# A helical minibinder against SCAN domain-containing protein 3

This site on SCAN domain-containing protein 3 poses a problem of mixed chemistry. Oily and aromatic side chains run along its helices, with acidic and polar groups among them. A binder has to cover the former while accommodating the latter, which pay a price when cut off from water.

Target sequence: MGLHDNLISSKNDIAYLVDLYKLFNDVCLQLQGDGLNLIKTKCSVAAFVSKLVLYKKNIGRREFNNFPYLSTVSFKHDDLLVYYQHLENLHRDFKELFQDILNMDIPDWVLDPFSQQGIIPVRRRTNRTDYK

The starting minibinder has an arginine-rich tail followed by two helices: MRRRRRRFESYEDYLREFKREYLERMIDQFDEGLESFVRYRAKIRGEGVDPELYEAVREFRERLRSSL

This is the structural model for those sequences.
């Protein structure tokens, strides 16, 4: 019966997507953080793009450290191939979409500890909550 | 004094919008990846979209969009 196989694969797919969503949500929370920092934003995006390659390789090796929910389900080899390909496609698409920030030339002032003064959060509030 | 305060608030607004734009790109691309996954599964199974998978993906997509 194809129905049983489809139901099992859907549960496996949901487990994979739950794990992937959690990994993605962590990056989104980093980008929503209070720090206003171009370097931090670039680093968060670049790190996630690189991690997609790691996640793909780990799926290929059957290493589920980043996919704890998927590790608890009864998956098939064909399912892992689908997840591997999905991660490869995601990596390609993210890398292409973020070429501008990934290829951004990082000038010395951005990497120099002394050049962060324009981006460093203010220690004390100088902002009025505002007349609005 | 006014000029100084305006530049600071404008610079902070610029950085906030810069981060929001990249966040929106991240969410849009991930959302497209979810849709592609569901379409691929429906195609290789020779059946329509599995209701349970579709509903789970729809919930993820709603959560992603509410982050904006």
């Amino acid at each position: 019966m194809g129905l049983h196989d489809n139901l099992i694969s859907s549960k496996n797919d949901i487990a994979y997507l739950v794990d992937l969503y959690k990994l993605f949500n962590d990056v989104c929370l980093q980008l929503q953080g209070d720090g206003l920092n171009l370097i931090k934003t670039k680093c968060s995006v670049a790190a996630f793009v690189s991690k997609l390659v790691l996640y793909k390789k780990n799926i290929g090796r059957r290493e589920f450290n980043n996919f704890p929910y998927l590790s608890t389900v009864s998956f098939k080899h064909d399912d892992l191939l689908v997840y591997y390909q999905h991660l490869e496609n995601l990596h390609r698409d993210f890398k292409e979409l973020f070429q501008d920030i990934l290829n951004m030339d990082i000038p010395d002032w951005v990497l120099d500890p002394f050049s962060q003064q324009g981006i460093i959060p203010v220690r004390r509030r100088t902002n009025r909550t505002d007349y609005k | 004094m006014r000029r100084r305060r305006r530049r600071f608030e404008s610079y902070e607004d610029y950085l906030r919008e810069f981060k929001r734009e990249y966040l929106e790109r991240m969410i849009d691309q991930f959302d497209e990846g979810l849709e592609s996954f569901v379409r691929y599964r429906a195609k290789i199974r020779g059946e329509g979209v599995d209701p349970e998978l579709y509903e789970a993906v729809r919930e993820f997509r709603e959560r992603l969009r509410s982050s904006l």

Every structure and every change in binding here comes from prediction, not measurement. Each mutant is built on the best design so far and compared with it.

## The acidic edge, the tail and the second helix

Q: Binder R41 forms salt bridges with target D13 and D79, and binder L64 rests on target Y21 and F24. After R to D at position 41 and L to F at position 64, is the binder predicted to attach better?

A: No, less well, and the pair is dropped. F64 keeps the same partners, while D41 puts a negative charge beside target D13. Repulsion is a plausible cause, though neither mutation is tested alone.

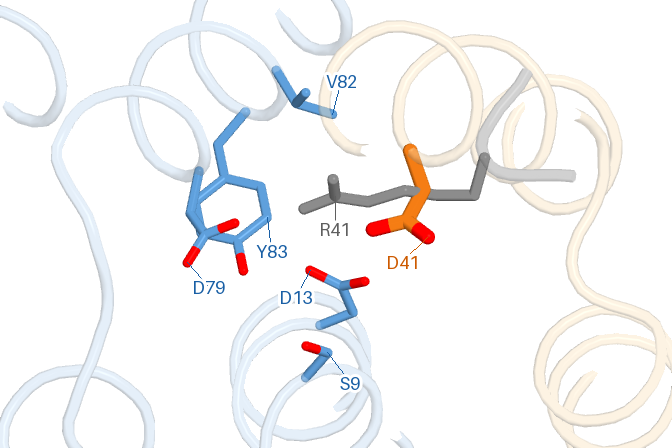
R to D at binder position 41 near target D13, D79 and V82, with the old side chain gray, the new one orange and target residues blue. Only one of the repeated predictions is pictured each time, with dashes for its possible hydrogen bonds; the text goes by what most predictions agree on, which may be fewer bonds.

Q: Binder R3, in the tail, has no lasting contact with the target. Say we make R to V at position 3: predicted gain, loss or no real change?

A: No real change, so R3 stays. Valine finds no steady partner either, which probably explains why removing the charge matters little.

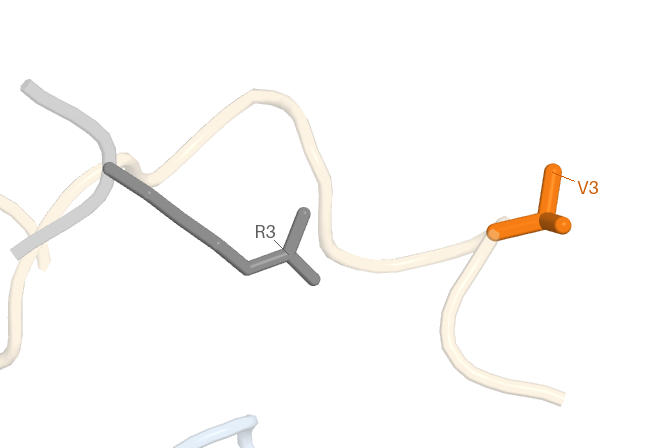
R to V at binder position 3, with the old binder overlaid on the new pose and no target residue near enough to draw.

Q: Binder F60, on the second helix, lies against target L17, V18 and Y21. Is F to H at position 60 expected to enhance or reduce affinity?

A: It is expected to reduce it greatly, and F60 stays. Histidine reaches only Y21, and binder R63 and L64 lose their contact with that tyrosine. A smaller, more polar ring seems a poor cover for this oily patch.

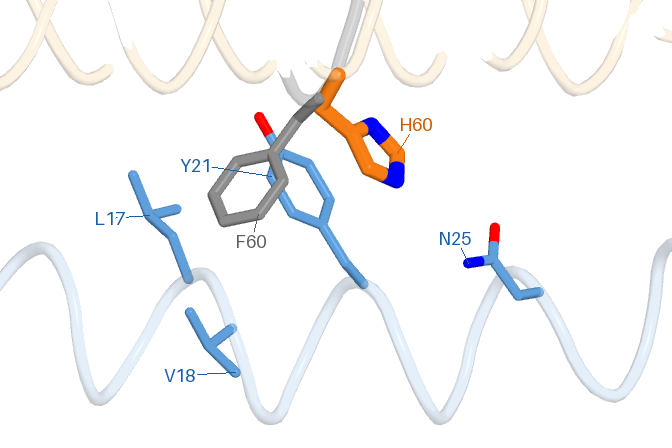
F to H at binder position 60, beside target L17, V18 and Y21.

Q: Binder G33 makes a backbone hydrogen bond to target H86. Does G to K at position 33 reduce predicted binding?

A: No, binding holds, but the mutation is not adopted. Lysine keeps the backbone bond, touches target L90 and forms a salt bridge with target D93, which binder Q29 stops touching. An exposed salt bridge may offer little over the water it displaces.

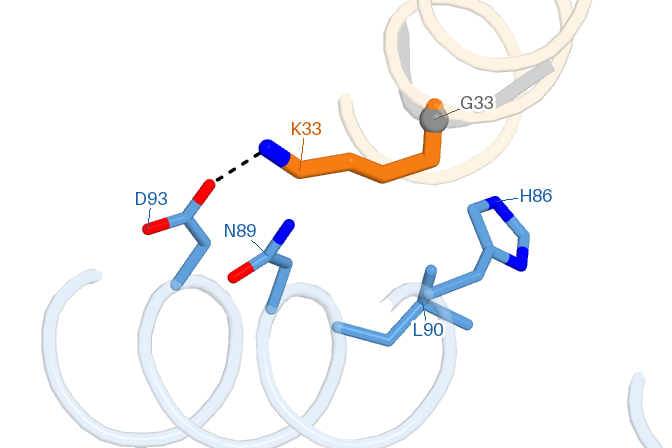
G to K at binder position 33, near target H86, L90 and D93.

Q: Binder E9 sits just before the first helix, with no regular partner on the target. After E to A at position 9, does the modelled binder attach better?

A: No, about as before, and E9 remains. Alanine also stays clear of the target, so this position seems to contribute little to the interface.

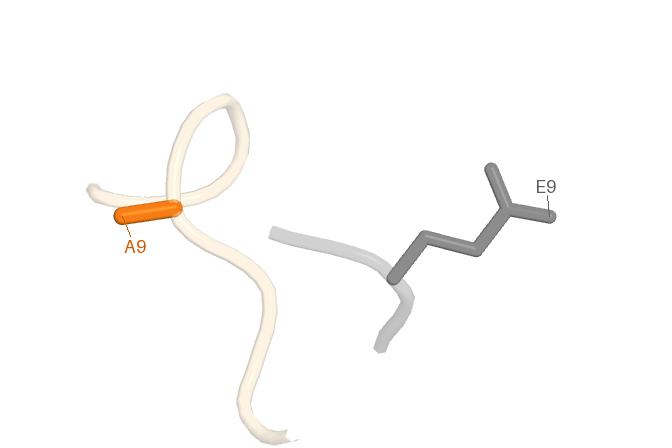
E to A at binder position 9, with the old binder overlaid on the new pose and no target residue within drawing range.

Q: Binder A56, on the second helix, touches target I14. Say we make A to M at position 56: predicted gain, loss or no real change?

A: Gain, and this mutant becomes the best design so far. Methionine reaches target L17 as well as I14, and binder L53 now meets I14 too. The long, flexible, nonpolar side chain probably fills space that alanine leaves empty.

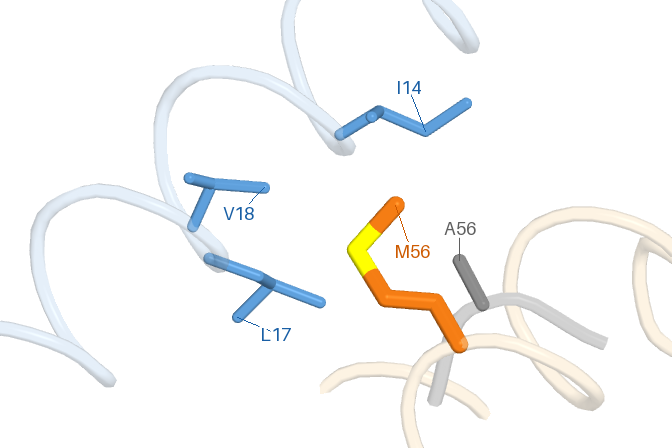
A to M at binder position 56, beside target I14, L17 and V18.

Q: Neither R3 nor R4 of the binder holds a steady target contact. Are R to V at position 3 and R to G at position 4 together expected to enhance or reduce affinity?

A: Neither is expected, and the pair is left behind. V3 now touches target W109, while G4 has no partner. A contact from a presumably mobile tail may be worth little.

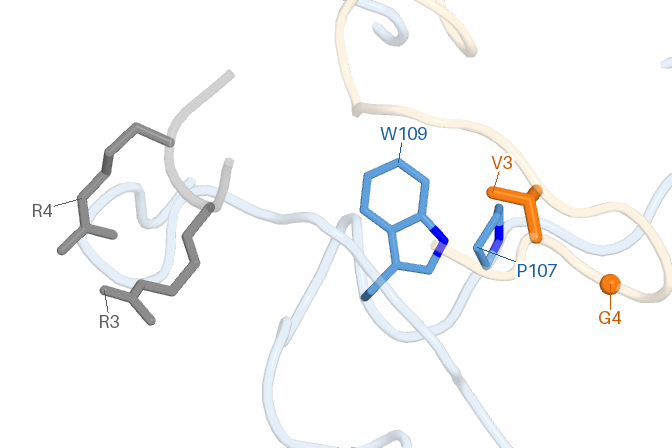
R to V at binder position 3 and R to G at position 4, near target P107 and W109, with the old binder overlaid on the new pose.

Q: Binder S67, at the end of the second helix, hydrogen-bonds to target Q32. Does S to L at position 67 reduce predicted binding?

A: No, binding holds, and S67 is retained. Leucine leans on target C28 and Q32, and its backbone hydrogen-bonds to Q32. Polar and nonpolar side chains seem to serve about equally at this edge.

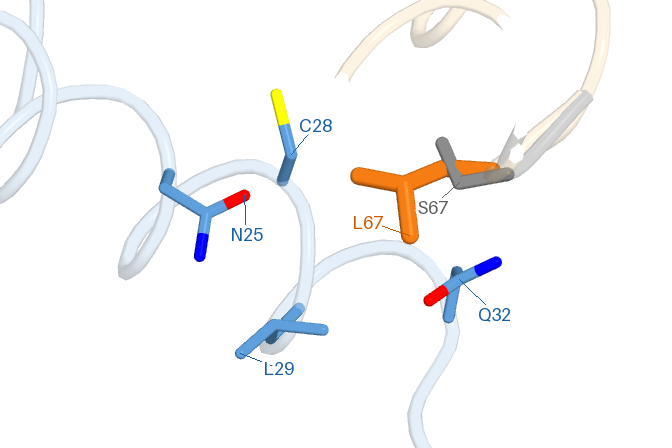
S to L at binder position 67, near target C28 and Q32.

Q: Binder R7 is another tail residue without a settled contact. After R to Q at position 7, is the binder predicted to attach better?

A: No, about as before, so R7 stays. Glutamine has no settled contact either, suggesting that this charge is dispensable.

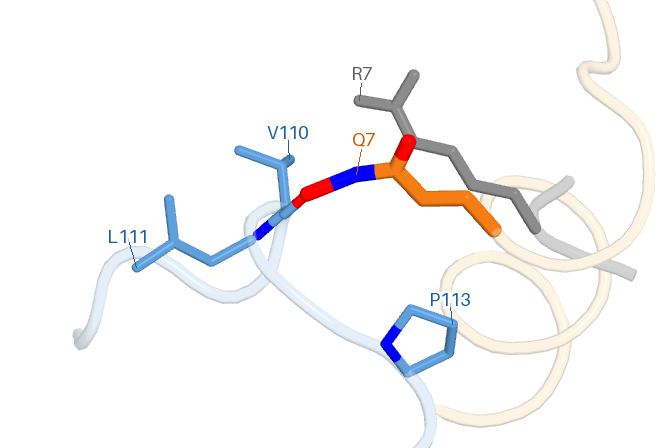
R to Q at binder position 7, near target V110, L111 and P113, with the old binder overlaid on the new pose.

## The first helix and the residues around it

Q: Binder R4 has no steady partner, while binder Y22 sits against target T41, F98 and I101. Say we make R to G at position 4 and Y to L at position 22: predicted gain, loss or no real change?

A: Gain, and both mutations join M56 in the best design so far. G4 makes no steady contact, while L22 nestles against target L31, V45 and I101. Nearby, binder Y11 gains a hydrogen bond to the backbone of target L38, and binder Y14 meets target P107. A compact aliphatic side chain may suit this hollow and let the helix settle differently, but L22 is not tested alone, so the credit belongs to the pair.

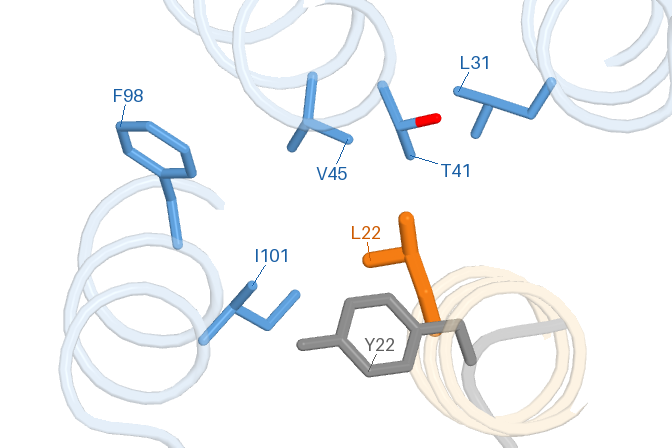
Y to L at binder position 22, among target L31, T41, V45, F98 and I101.

Q: Binder R5 forms a salt bridge with target D105. Is R to V at position 5 expected to enhance or reduce affinity?

A: Neither is expected, and R5 stays. Valine gives up the bridge and finds nothing in its place. An ion pair between a tail and a loop is probably too exposed and mobile to add much.

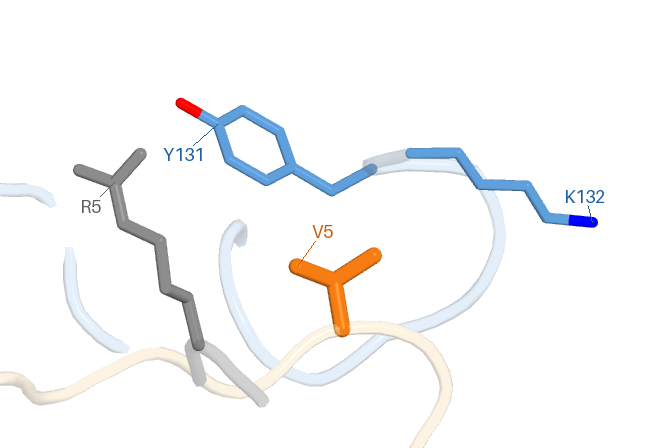
R to V at binder position 5, near target Y131 and K132, with the old binder overlaid on the new pose.

Q: Binder E21 touches target M104, and binder R41 pairs with target D13 and D79 while resting on V82. Do E to Q at position 21 and R to M at position 41 reduce predicted binding?

A: No, binding holds, though neither is carried forward. Q21 only grazes M104. M41 keeps V82 but loses the salt bridges, and binder R45 picks up target D79, perhaps compensating. Set beside the mutant carrying D41, this suggests that position 41 tolerates losing its charge better than reversing it, although both mutants carry a second mutation.

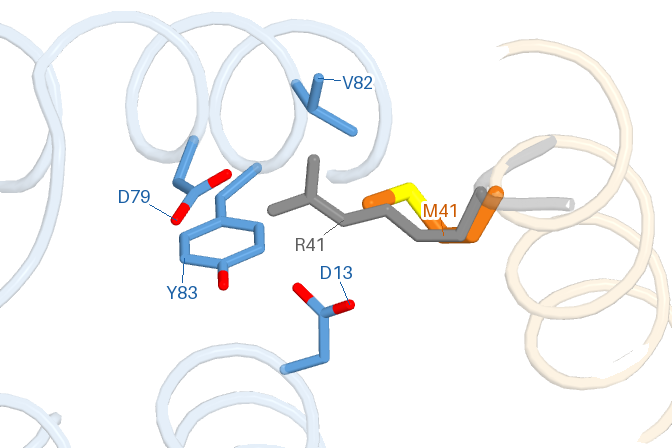
R to M at binder position 41, near target D13, D79, V82 and Y83.

Q: Binder F30 lies on target L20, Y21 and F24, and binder R45 forms a salt bridge with target D13. After F to Y at position 30 and R to E at position 45, does the modelled binder attach better?

A: No, less well, and both are discarded. Y30 keeps the same neighbors, while E45 loses the bridge and just brushes target N6 and S9. The cost could come from a hydroxyl in oily surroundings, an acid near the target's acidic edge, or both.

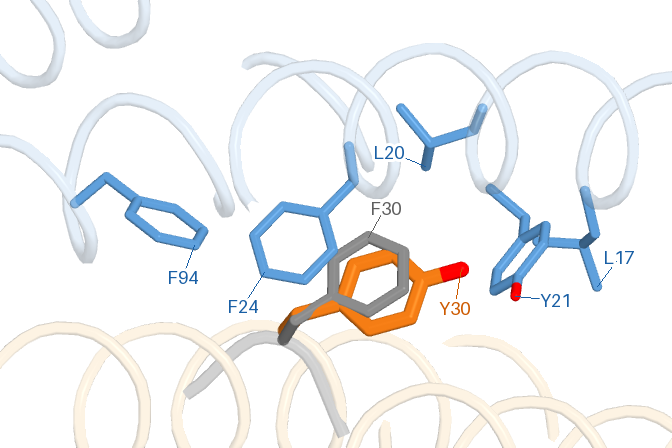
F to Y at binder position 30, among target L17, L20, Y21, F24 and F94.

Q: Binder K19 hydrogen-bonds to the backbone of target G33, and binder M26 sits among target F24, L31, V45, F94 and L97. Say we make K to R at position 19 and M to K at position 26: predicted gain, loss or no real change?

A: A large loss, and the pair is dropped. The mutant has no reliable modelled placement on the target, so its contacts cannot be read. Burying a lysine charge in a hydrophobic pocket would be costly, but the effect of R19 cannot be separated out.

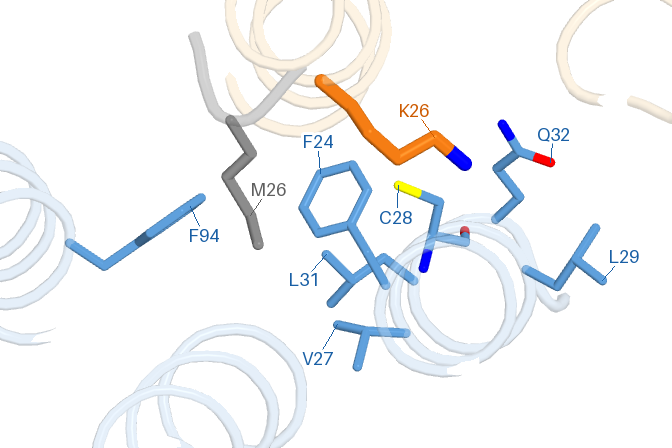
M to K at binder position 26, with the mutant overlaid on the earlier design's pose near target F24, V27, L31 and F94.

Q: Binder R7 skims target P121 and R123, and binder L15 touches target N37 and L38. Are R to L at position 7 and L to F at position 15 expected to enhance or reduce affinity?

A: Neither is expected, and the best design so far stands. L7 has no steady partner, while F15 extends its reach to target L36 and T41. However, binder F18 loses target T41 and M104, and binder Y11 loses its hydrogen bond. The larger ring may simply trade contacts with its neighbors.

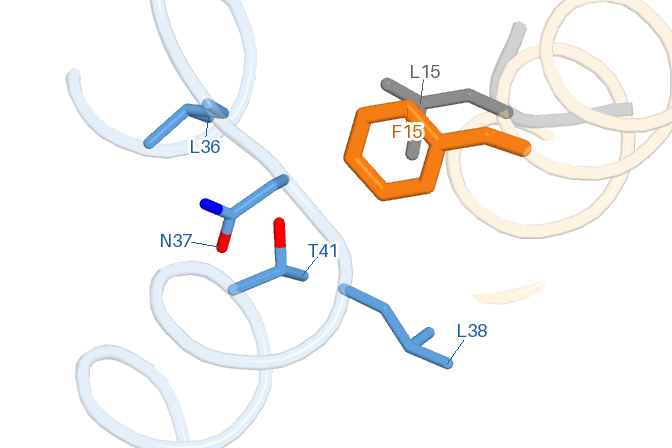
L to F at binder position 15, beside target L36, N37, L38 and T41.

## The aromatic patch and the rim

Q: Binder R25 rests on target L97, and binder F60 covers target L17, V18 and Y21. Do R to H at position 25 and F to R at position 60 reduce predicted binding?

A: Yes, greatly, and neither is kept. H25 still touches L97, but R60 retains only Y21. This echoes the histidine at position 60, so uncovering L17 and V18 is a likely cause, though H25 may contribute.

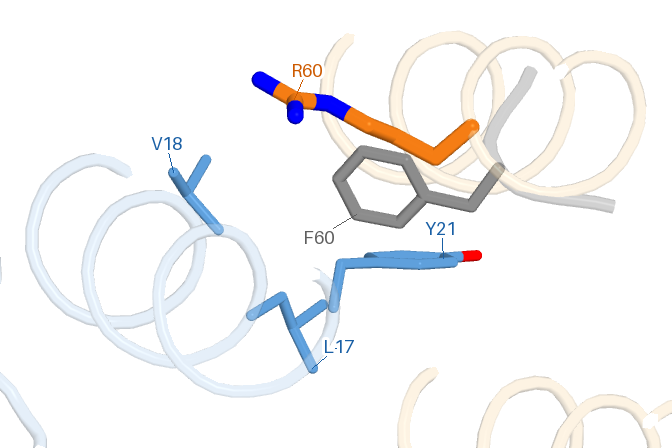
F to R at binder position 60, beside target L17, V18 and Y21.

Q: Binder R25 has target L97 as its partner. After R to Q at position 25 alone, is the binder predicted to attach better?

A: No, about as before, and R25 stays. Glutamine also leans on L97, suggesting that the side chain's carbon stem does the job without needing a charge.

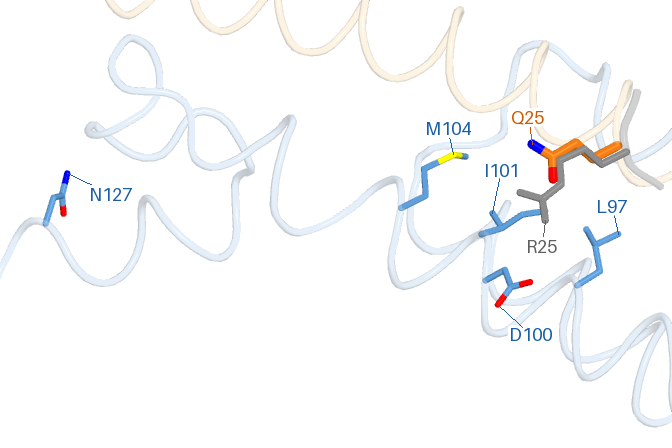
R to Q at binder position 25, near target L97, D100 and I101.

Q: Binder Y14 touches target L38, P107, W109 and V110, and hydrogen-bonds to the backbone of target D105. Say we make Y to F at position 14: predicted gain, loss or no real change?

A: No real change, so Y14 remains. Phenylalanine loses the hydrogen bond and W109, keeps L38, P107 and V110, and adds target I106. The hydroxyl appears optional as long as a ring covers this surface.

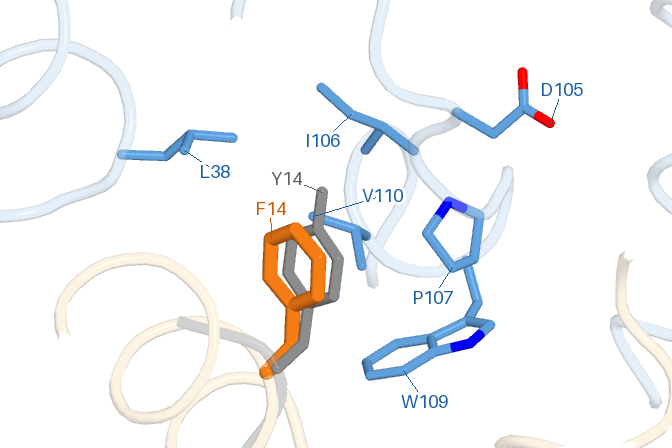
Y to F at binder position 14, among target L38, D105, I106, P107, W109 and V110.

Q: Binder L64 contacts target Y21, F24 and N25. Is L to V at position 64 expected to enhance or reduce affinity?

A: It is expected to reduce it greatly, and L64 stays. Valine touches only Y21, which binder R63 no longer meets. It is probably too short to reach F24, and its branching next to the backbone also suits a helix less well.

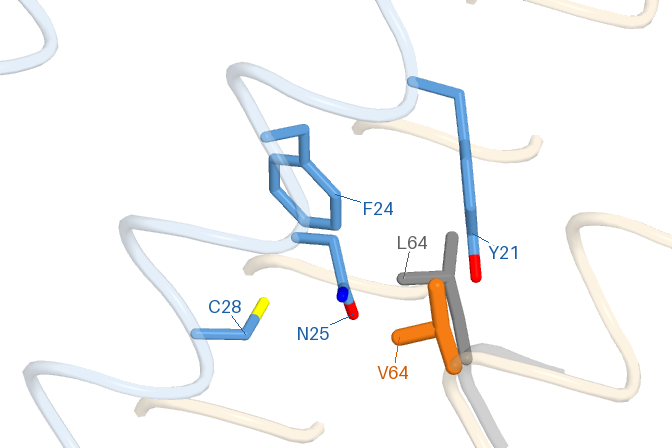
L to V at binder position 64, near target Y21, F24, N25 and C28.

## The whole interface

The best design overall carries R to G at position 4, Y to L at position 22 and A to M at position 56. It is predicted to bind far better than the starting design, and its interface is modelled with confidence.

Final sequence: MRRGRRRFESYEDYLREFKRELLERMIDQFDEGLESFVRYRAKIRGEGVDPELYEMVREFRERLRSSL

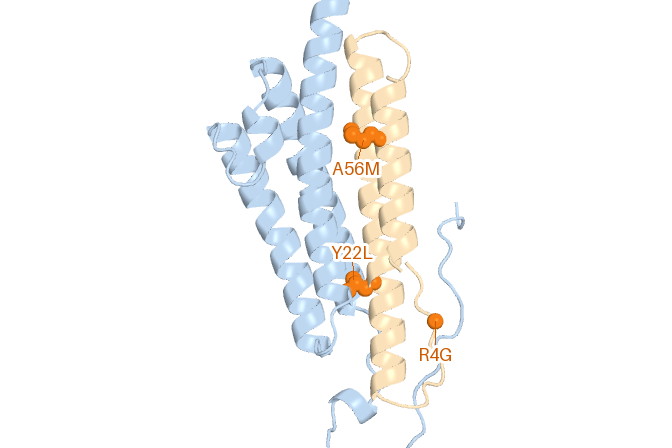
The final complex, with the target pale blue, the binder pale orange and the side chains that differ from the start as orange spheres.

The predictions favor close nonpolar coverage of the target's helices. On the binder's second helix, that means methionine at 56 over target I14 and L17, phenylalanine at 60 over L17, V18 and Y21, and leucine at 64 reaching F24. On the first helix, binder L22 and M26 fill the hollow around target L31 and V45, and binder F30 covers target L20, Y21 and F24, though the evidence for these comes from paired mutations. Binder F18 and F37 also sit in the interface but are untested.

The tail and binder positions 14, 15, 25, 33 and 67 tolerate the substitutions tried, and extra contacts there bring no clear predicted benefit. The predictions argue most directly against a polar or charged side chain at 60 and a shorter one at 64. More tentatively, they disfavor a buried charge at 26 and acids at 41 or 45, where the binder faces target D13 and D79.